# Reading a minibinder interface on a CGNR zinc finger protein

The starting design is a 94-residue minibinder with three helices, set against a zinc finger CGNR domain-containing protein from Actinomycetes. The target sequence may represent one domain of that protein.

Target: MELVLDFLNTVDVEQHADVLDDPVLWQAWLAERGLEPGDPEHVRAVRDGLRGLVGGAAAPPPPGSDVRVEVVDGMARLVAGKVSGAVLAAVSRLVVLGDWERMKICPADECQWAFFDRSRNRSRTWCSMQVCGNREKARAWRERARLS

Starting design: SDIKRLFEYLLRKLERKLRVAKFLIREIFKGGHHHHHKFLEEIEDAAKKLLEEFYRKYEKKRGQMSPEELLEDYIEYKEKMKELIDILEEIIEE

Predicted complex (target, then binder):
Amino acid sequence: MELVLDFLNTVDVEQHADVLDDPVLWQAWLAERGLEPGDPEHVRAVRDGLRGLVGGAAAPPPPGSDVRVEVVDGMARLVAGKVSGAVLAAVSRLVVLGDWERMKICPADECQWAFFDRSRNRSRTWCSMQVCGNREKARAWRERARLS
Amino acid sequence: SDIKRLFEYLLRKLERKLRVAKFLIREIFKGGHHHHHKFLEEIEDAAKKLLEEFYRKYEKKRGQMSPEELLEDYIEYKEKMKELIDILEEIIEE
């Protein structure tokens, strides 16, 4: 779940930034997670396709990627070294658990942040909360603490 | 500079986690769990302190860390922030 959210949020509409467009940030993102980059065009197609499935901007369906079944510590699991395979394996696990529909994108055009809806009836929208008070307070804190 | 851009990116990620923590604290109050008030204030203050410490550690070196060193520092603060968020999520599920 965390990997899928982190991957969908490599694009940050609020900050007008995309980690996939910055080799320094992308390398750090991969290193944090112990993942290999694979084909950058494929990675972008997977991200944008998955975002479209969960309420983001329309995009072609995500292409597939290879995964392997491994037995580790007596447990079978889907694994991949490349980011696209690891993400799709994590999505597959969410689908099996019935949690994929909880993956959502904030509908505000200026936000579009991906989140996981933990609410009991799966009806949570987080847009107004993240946009109004919290955004202003976080920005003010950054200006006091920021080095630029 | 590459290291400054990486720092600003990582700082923004921690800032978003702080926003999540603050949001969850509001949800707990909306749910009528007011007897947690002092504890929730302590969690929020701890989360703010983690972000301040990450900033100060970078500022002390003025970005002369390697990207690997900066990422290692970030991961430590991220994991501590995640622990605080996990506590808040457990309270909401109660």
């Amino acid at each position: 779940m965390e990997l899928v959210l982190d991957f969908l949020n490599t694009v940050d509409v609020e900050q007008h930034a995309d980690v996939l467009d910055d080799p320094v940030l992308w390398q750090a993102w991969l290193a944090e997670r112990g993942l290999e980059p694979g084909d950058p065009e494929h990675v972008r197609a997977v991200r944008d396709g998955l975002r479209g499935l969960v309420g983001g901007a329309a995009a072609p369906p995500p292409p597939g990627s290879d995964v392997r079944v491994e037995v580790v510590d007596g447990m079978a699991r889907l694994v991949a070294g490349k980011v696209s395979g690891a993400v799709l394996a994590a999505v597959s696990r969410l689908v099996v658990l019935g949690d994929w529909e909880r993956m959502k994108i904030c509908p505000a055009d200026e936000c579009q942040w991906a989140f996981f809806d933990r609410s009991r009836n799966r009806s949570r929208t987080w847009c107004s909360m993240q946009v109004c008070g919290n955004r202003e307070k976080a920005r003010a804190w950054r200006e006091r603490a920021r080095l630029s | 500079s590459d290291i400054k851009r990486l720092f600003e990116y990582l700082l923004r990620k921690l800032e978003r986690k702080l926003r999540v923590a603050k949001f969850l604290i509001r949800e707990i109050f909306k749910g009528g769990h007011h007897h947690h008030h002092k504890f929730l204030e302590e969690i929020e203050d701890a989360a703010k302190k983690l972000l301040e410490e990450f900033y100060r550690k970078y500022e002390k070196k003025r970005g002369q860390m390697s990207p690997e060193e900066l990422l290692e520092d970030y991961i430590e603060y991220k994991e501590k922030m995640k622990e605080l968020i996990d506590i808040l999520e457990e309270i909401i599920e109660e």

Helix 1 supplies most of the contacts. Binder L6 and Y9 rest on a hydrophobic patch formed by target V19, L25 and A28, while binder R5, R16 and R19 pair with target acids. Further along, binder F23 meets target R124 and M129. Helix 3 adds contacts around target E32 and R118.

All structures and binding outcomes here are computer predictions, not measurements. Each trial makes replacements in the binder and is compared with the reference, the best design up to that point.

## 1. What does Y9→E + Y55→L + Y58→W do?

Prediction: The variant is a far poorer predicted binder, and the starting design remains the reference.

The model cannot place it reliably. Binder Y9 normally lies against target V19 and L25, whereas positions 55 and 58 in helix 2 have no lasting target contact. Putting a charge on that hydrophobic patch is a plausible cause, though the helix 2 replacements could also disturb the fold.

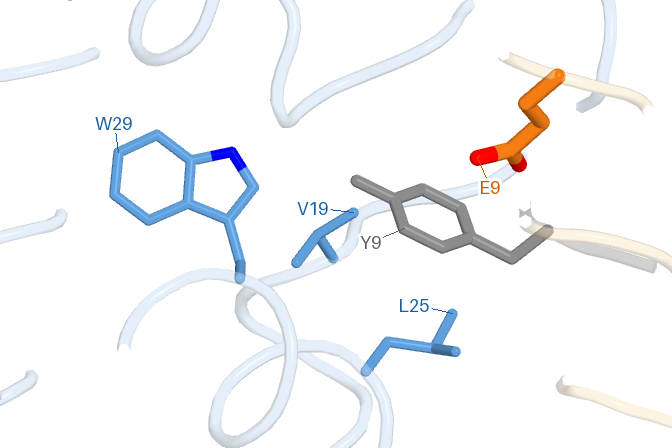
Y9→E is overlaid on the earlier pose near target V19, L25 and W29, with the old side chain gray, the new one orange and target residues blue. Only one of the repeated predictions is pictured each time, with dashes for its possible hydrogen bonds; the text counts only contacts that most of the models share.

## 2. How does K13→H + R19→N + K82→D fare?

Prediction: This combination is predicted to bind far worse and is dropped.

No dependable arrangement emerges. In the reference, binder K13 and R19 form salt bridges with target E32 and E14, which histidine and asparagine are poorly suited to maintain. Binder K82 grazes target E2, so aspartate there may add repulsion. All three replacements make the binder less positive near target acids.

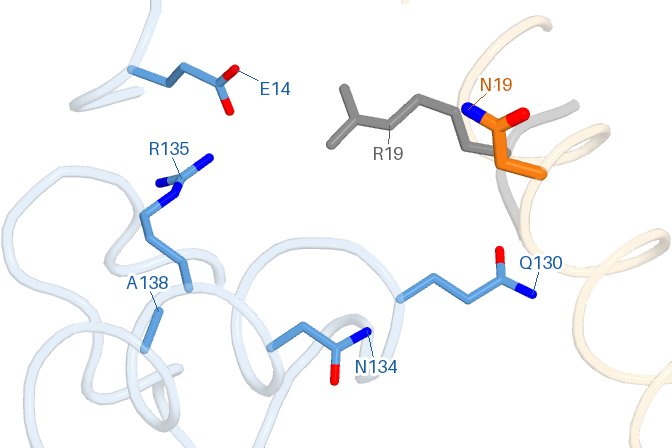
R19→N is shown with target E14, Q130 and R135.

## 3. What follows from R12→Y + K82→L?

Prediction: The pair gives a better predicted binder and becomes the reference.

Binder R12, in helix 1, rests against target Q15. Tyrosine keeps that contact, leans on target D12 and hydrogen-bonds to it. A broad ring with a polar tip seems to suit this site. Binder L82 only skims target E2, as lysine does, so the contacts point toward Y12 without isolating its effect. Elsewhere, binder E27 gains a salt bridge to target R124, and binder R16 loses its bridge to target D12.

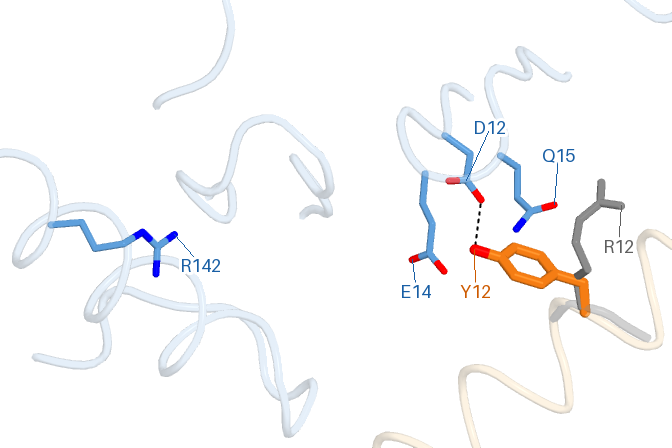
R12→Y is shown with target D12, E14 and Q15.

## 4. What happens with H37→F + Y74→F?

Prediction: Together these are predicted to be very harmful, and neither is kept.

The binder's position becomes uncertain. Binder Y74, in helix 3, sits against target E32, and phenylalanine removes only its hydroxyl. Binder H37, in helix 2, makes no consistent target contact. These contacts do not explain so large a loss.

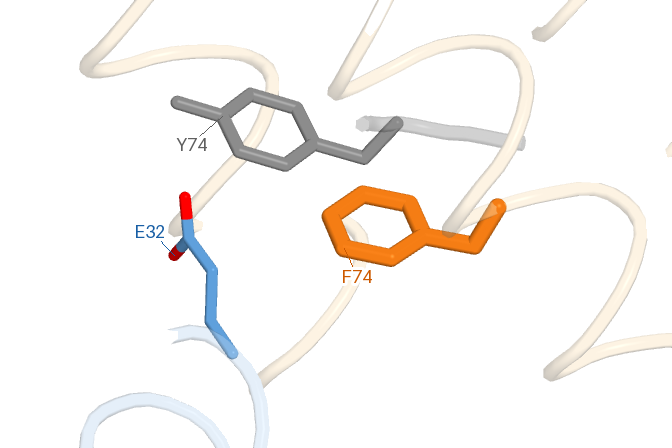
Y74→F is overlaid on the earlier pose beside target E32.

## 5. What does F23→W + Y74→F + E89→S change?

Prediction: The variant is predicted to bind much worse, so the reference stands.

Binder W23 still meets target R124 and S128, and binder F74 still meets target E32. Serine at binder 89 gives up the salt bridge to target R118. Binder R26 also loses contact with target Q130, although binder K13 regains its bridge to target E32. The larger ring at 23 may disturb nearby R26, but the causes cannot be separated here.

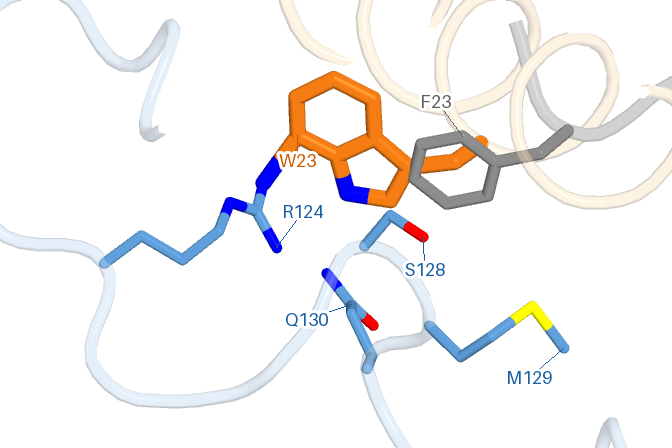
F23→W is shown with target R124, S128, M129 and Q130.

## 6. How does K13→R + E89→S + E93→N fare?

Prediction: This design is predicted to bind better, and all three replacements enter the reference.

Binder K13 has no stable partner in the outgoing reference. Arginine forms a salt bridge with target D6 and lies against target W113, despite the like charge of target R33 nearby. Its flat, charged end is well suited to an acid beside an aromatic ring. Binder S89 trades a salt bridge for a hydrogen bond to target R118, and binder N93 brushes target R118 and R120.

The binder also shifts: its K17 pairs with target D6, its L24 meets target R118, and its L82 settles against target E2. Since E89→S appears here too, it seems unlikely to explain trial 5 alone.

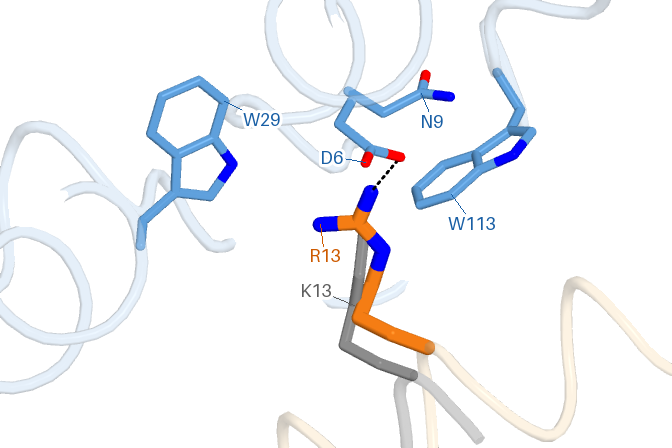
K13→R is shown with target D6, N9, W29 and W113.

## 7. What follows from Y74→F + I92→V + E94→S?

Prediction: The set is predicted to be harmless but no real help, and the reference is unchanged.

Binder F74 stays against target E32. Binder V92 loses the backbone hydrogen bond that isoleucine makes to target R120, while binder S94 keeps its own. Binder R13 leaves target W113 and gains a bridge to target E32.

The Y74 hydroxyl appears dispensable here. That turns suspicion toward H37→F in trial 4 and F23→W in trial 5, although those trials use an earlier reference.

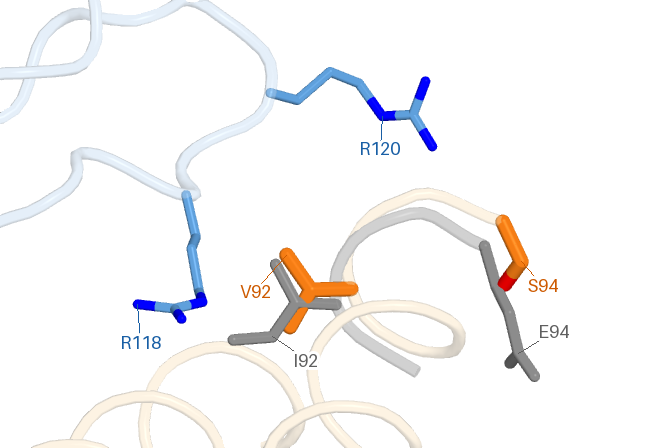
I92→V and E94→S are shown with target R118 and R120.

## 8. What happens with L6→E + E27→W?

Prediction: The result is a much poorer predicted binder and is set aside.

The model finds no convincing placement. Binder L6 rests on target A28, a nonpolar surface that offers little to a carboxylate. Tryptophan at binder 27 cannot maintain the salt bridge to target R124. Either change could matter.

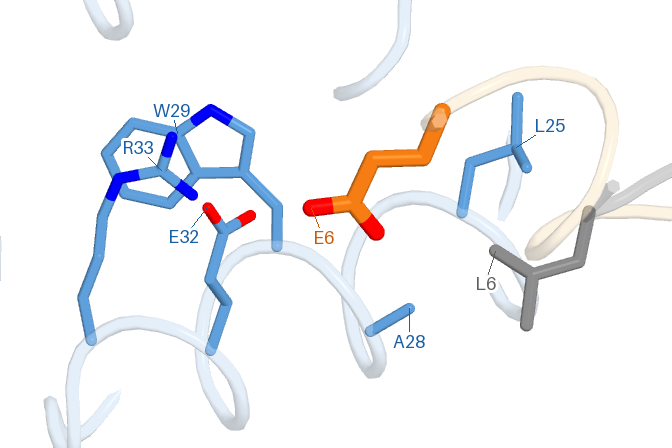
L6→E is overlaid on the earlier pose near target L25, A28 and W29.

## 9. What does R5→E + Y9→R + E94→D do?

Prediction: These replacements are predicted to be strongly harmful and are not retained.

How the variant sits is unresolved. Reversing the charge of binder R5 would set an acid against its partner, target D22. Binder R9 would bring charge to target V19 and L25. With trial 1, this suggests that position 9 disfavors either charge, though neither trial tests it alone. Binder E94 binds target R120 through its backbone, making that replacement a less likely cause.

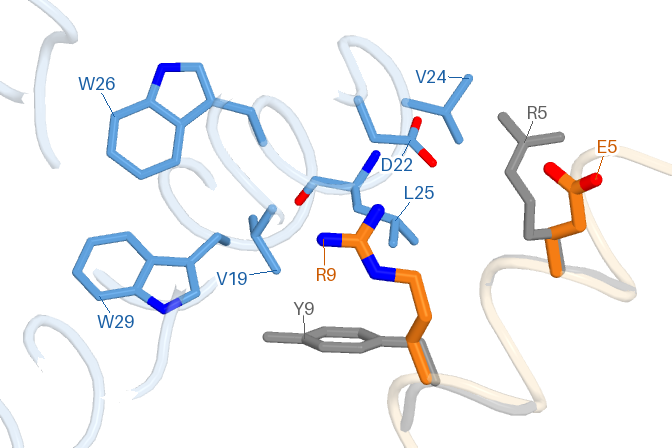
Y9→R and R5→E are overlaid on the earlier pose near target V19, D22 and L25.

## 10. How does D2→E + L24→A fare?

Prediction: The pair is predicted to bind worse, and the reference holds.

Binder E2 keeps aspartate's contact with target V24, but alanine at binder 24 no longer reaches target R118. Leucine probably helps by covering the nonpolar part of that arginine. New contacts from binder R19 to target M129 and binder F23 to target S128 apparently do not compensate.

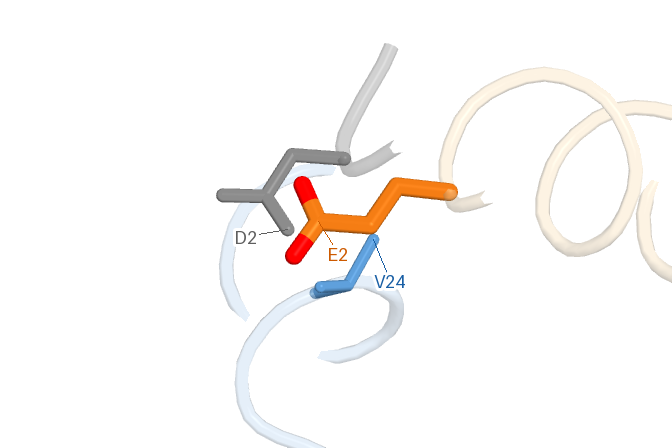
D2→E is shown beside target V24.

## 11. What does L6→W + R16→D + N93→Y change?

Prediction: This variant is predicted to bind far worse and goes no further.

Its placement is unreliable. Tryptophan at binder 6 may be too bulky against target A28. Binder R16 pairs with target E14 and lies on target W113, so aspartate would swap attraction for repulsion and shorten the side chain. Binder N93 has only glancing contacts, leaving tyrosine's role unclear.

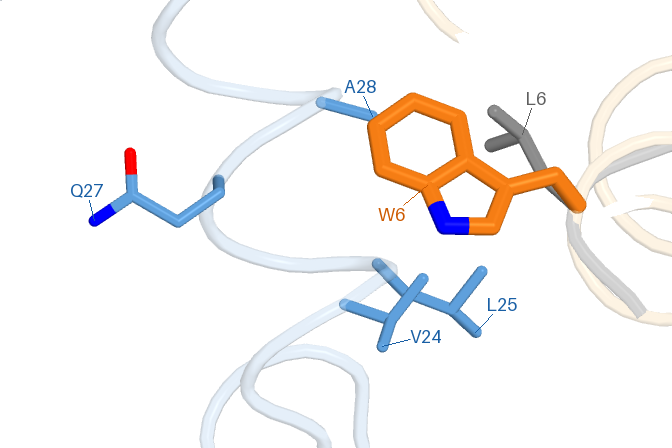
L6→W is overlaid on the earlier pose near target V24, L25 and A28.

## 12. What follows from Y12→F + R13→V + V20→I?

Prediction: The combination is a far poorer predicted binder and is discarded.

Without a hydroxyl, binder F12 loses the hydrogen bond to target D12 and retains only its contact with target W113. Binder V13 reaches neither target D6 nor W113. Binder I20 meets target M129, but the binder shifts, breaking the links from its K17 to target D6 and from its L24 and S89 to target R118. The polar ends of Y12 and R13 probably help hold helix 1 in place.

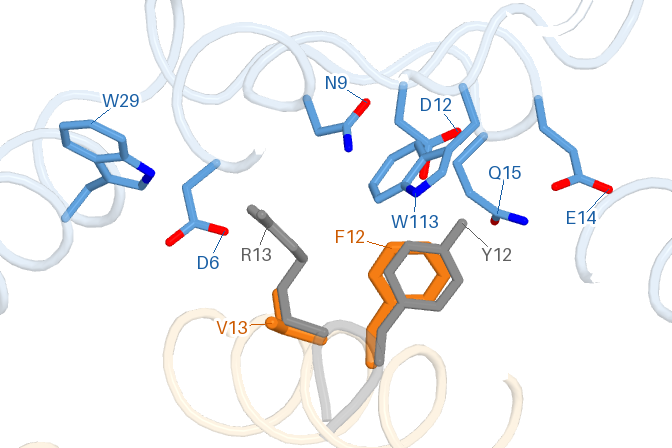
Y12→F and R13→V are shown with target D6, D12, Q15 and W113.

## 13. What happens with R26→L + Y74→R?

Prediction: The pair is predicted to be very harmful, leaving the reference as it is.

The model gives no trustworthy arrangement. Leucine cannot reproduce the side-chain hydrogen bonding of binder R26 with target Q130. Arginine at binder 74 might seem a match for target E32, but the tolerated phenylalanine suggests that a ring may matter there. Neither explanation is tested alone.

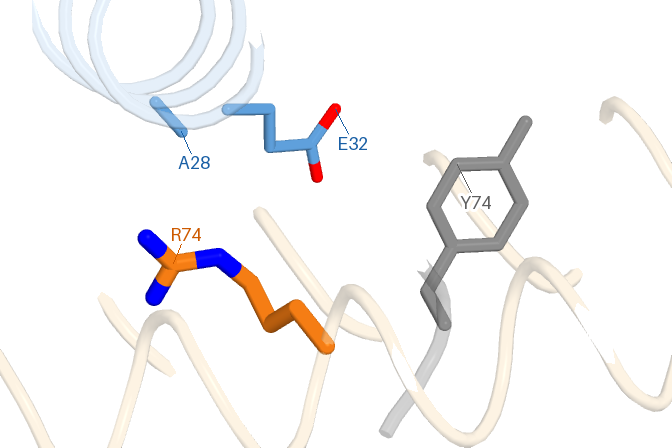
Y74→R is overlaid on the earlier pose near target A28 and E32.

## 14. What does R13→E + I85→Y + E94→Y do?

Prediction: The design is predicted to bind much worse and is not adopted.

No clear binding position is found. Glutamate at binder 13 would face target D6 with the same charge. Tyrosine at binder 85 adds bulk where isoleucine rests on target R118, while the effect at terminal position 94 is unknown. The charge reversal is a likely contributor.

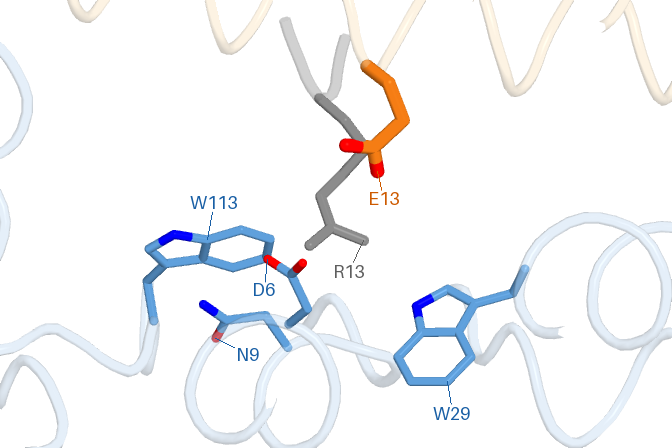
R13→E is overlaid on the earlier pose near target D6 and W113.

## 15. How does R16→L + L71→V + E94→Q fare?

Prediction: This is a much poorer predicted binder, so the reference stays.

Binder L16 still lies on target W113 but loses the salt bridge to target E14, and the binder shifts. Binder V71 keeps target A28 and adds target E32, while binder Q94 preserves the backbone bond to target R120. The missing bridge is the clearest suspect, consistent with trial 11: hydrophobic contact alone seems insufficient at 16.

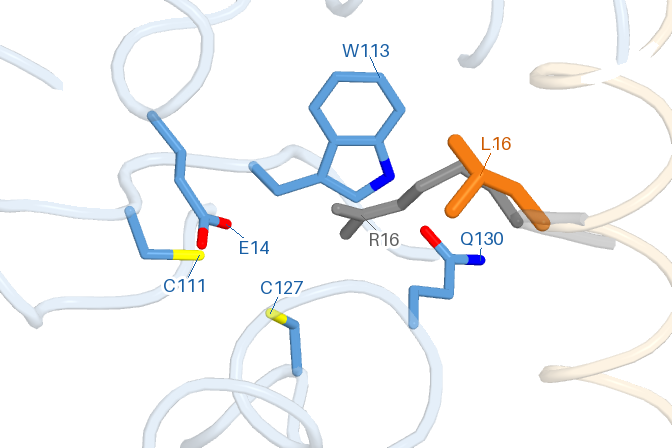
R16→L is shown with target E14, C111 and W113.

## 16. What follows from V20→E + F39→E + K61→N?

Prediction: The set is predicted to be helpful and forms the new reference.

Binder V20 only grazes target R118, whereas glutamate forms salt bridges with target R118 and R124. Binder Y12 gains a hydrogen bond to target E14 and binder R19 a salt bridge to it, while binder S89 loses its bond to target R118. Positions 39 and 61 in helix 2 have no lasting target contact before or after. An acid reaching the target arginines is the likeliest benefit, though it is not isolated.

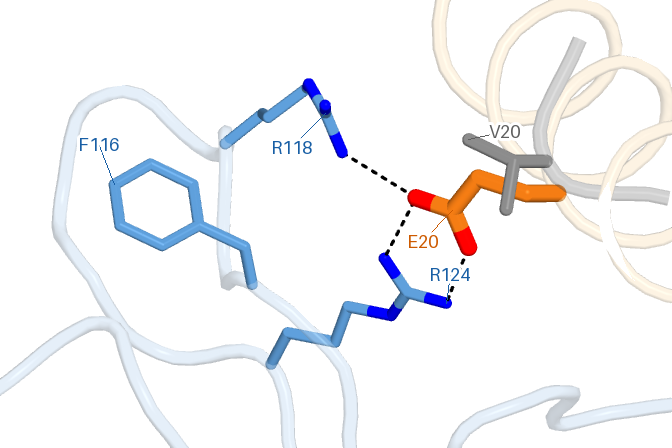
V20→E is shown with target F116, R118 and R124.

## The final design and what the target favors

The best design overall comes from trial 16. It carries R12→Y + K13→R + V20→E + F39→E + K61→N + K82→L + E89→S + E93→N. It is a far better predicted binder than the start, with a confidently modelled interface.

Final design: SDIKRLFEYLLYRLERKLREAKFLIREIFKGGHHHHHKELEEIEDAAKKLLEEFYRKYEKNRGQMSPEELLEDYIEYKEKMLELIDILSEIINE

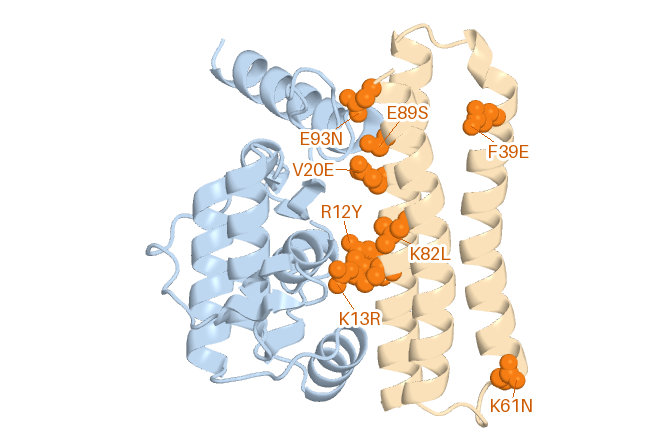
The whole final complex shows the target in pale blue, the binder in pale orange and side chains that differ from the start as orange spheres.

The predictions favor a helix 1 that follows the target's changing chemistry, though every trial combines replacements, so advice on single positions is inferred. Binder L6 and Y9 supply uncharged surface for target V19, L25 and A28. Binder Y12 offers a ring and a hydroxyl to the area around target D12 and E14. Long basic side chains at binder 5, 13, 16, 17 and 19 meet target D22, D6, E14 and E2, with R13 and R16 also covering target W113.

Further along, the preference changes to an acid at binder 20 for target R118 and R124, flanked by binder F23 and L24. Binder R26 provides a hydrogen bond to target Q130. Helix 3 adds support through L71, an aromatic at 74, I75 and K78 around target E32, L82 at target E2, and I85 at target R118.

The predictions argue against charge at binder 6 or 9, loss of positive charge at 5, 13, 16 or 19, and loss of the polar groups at 12 or 26. They also discourage tryptophan at 6 or 23 and shortening the side chain at 24.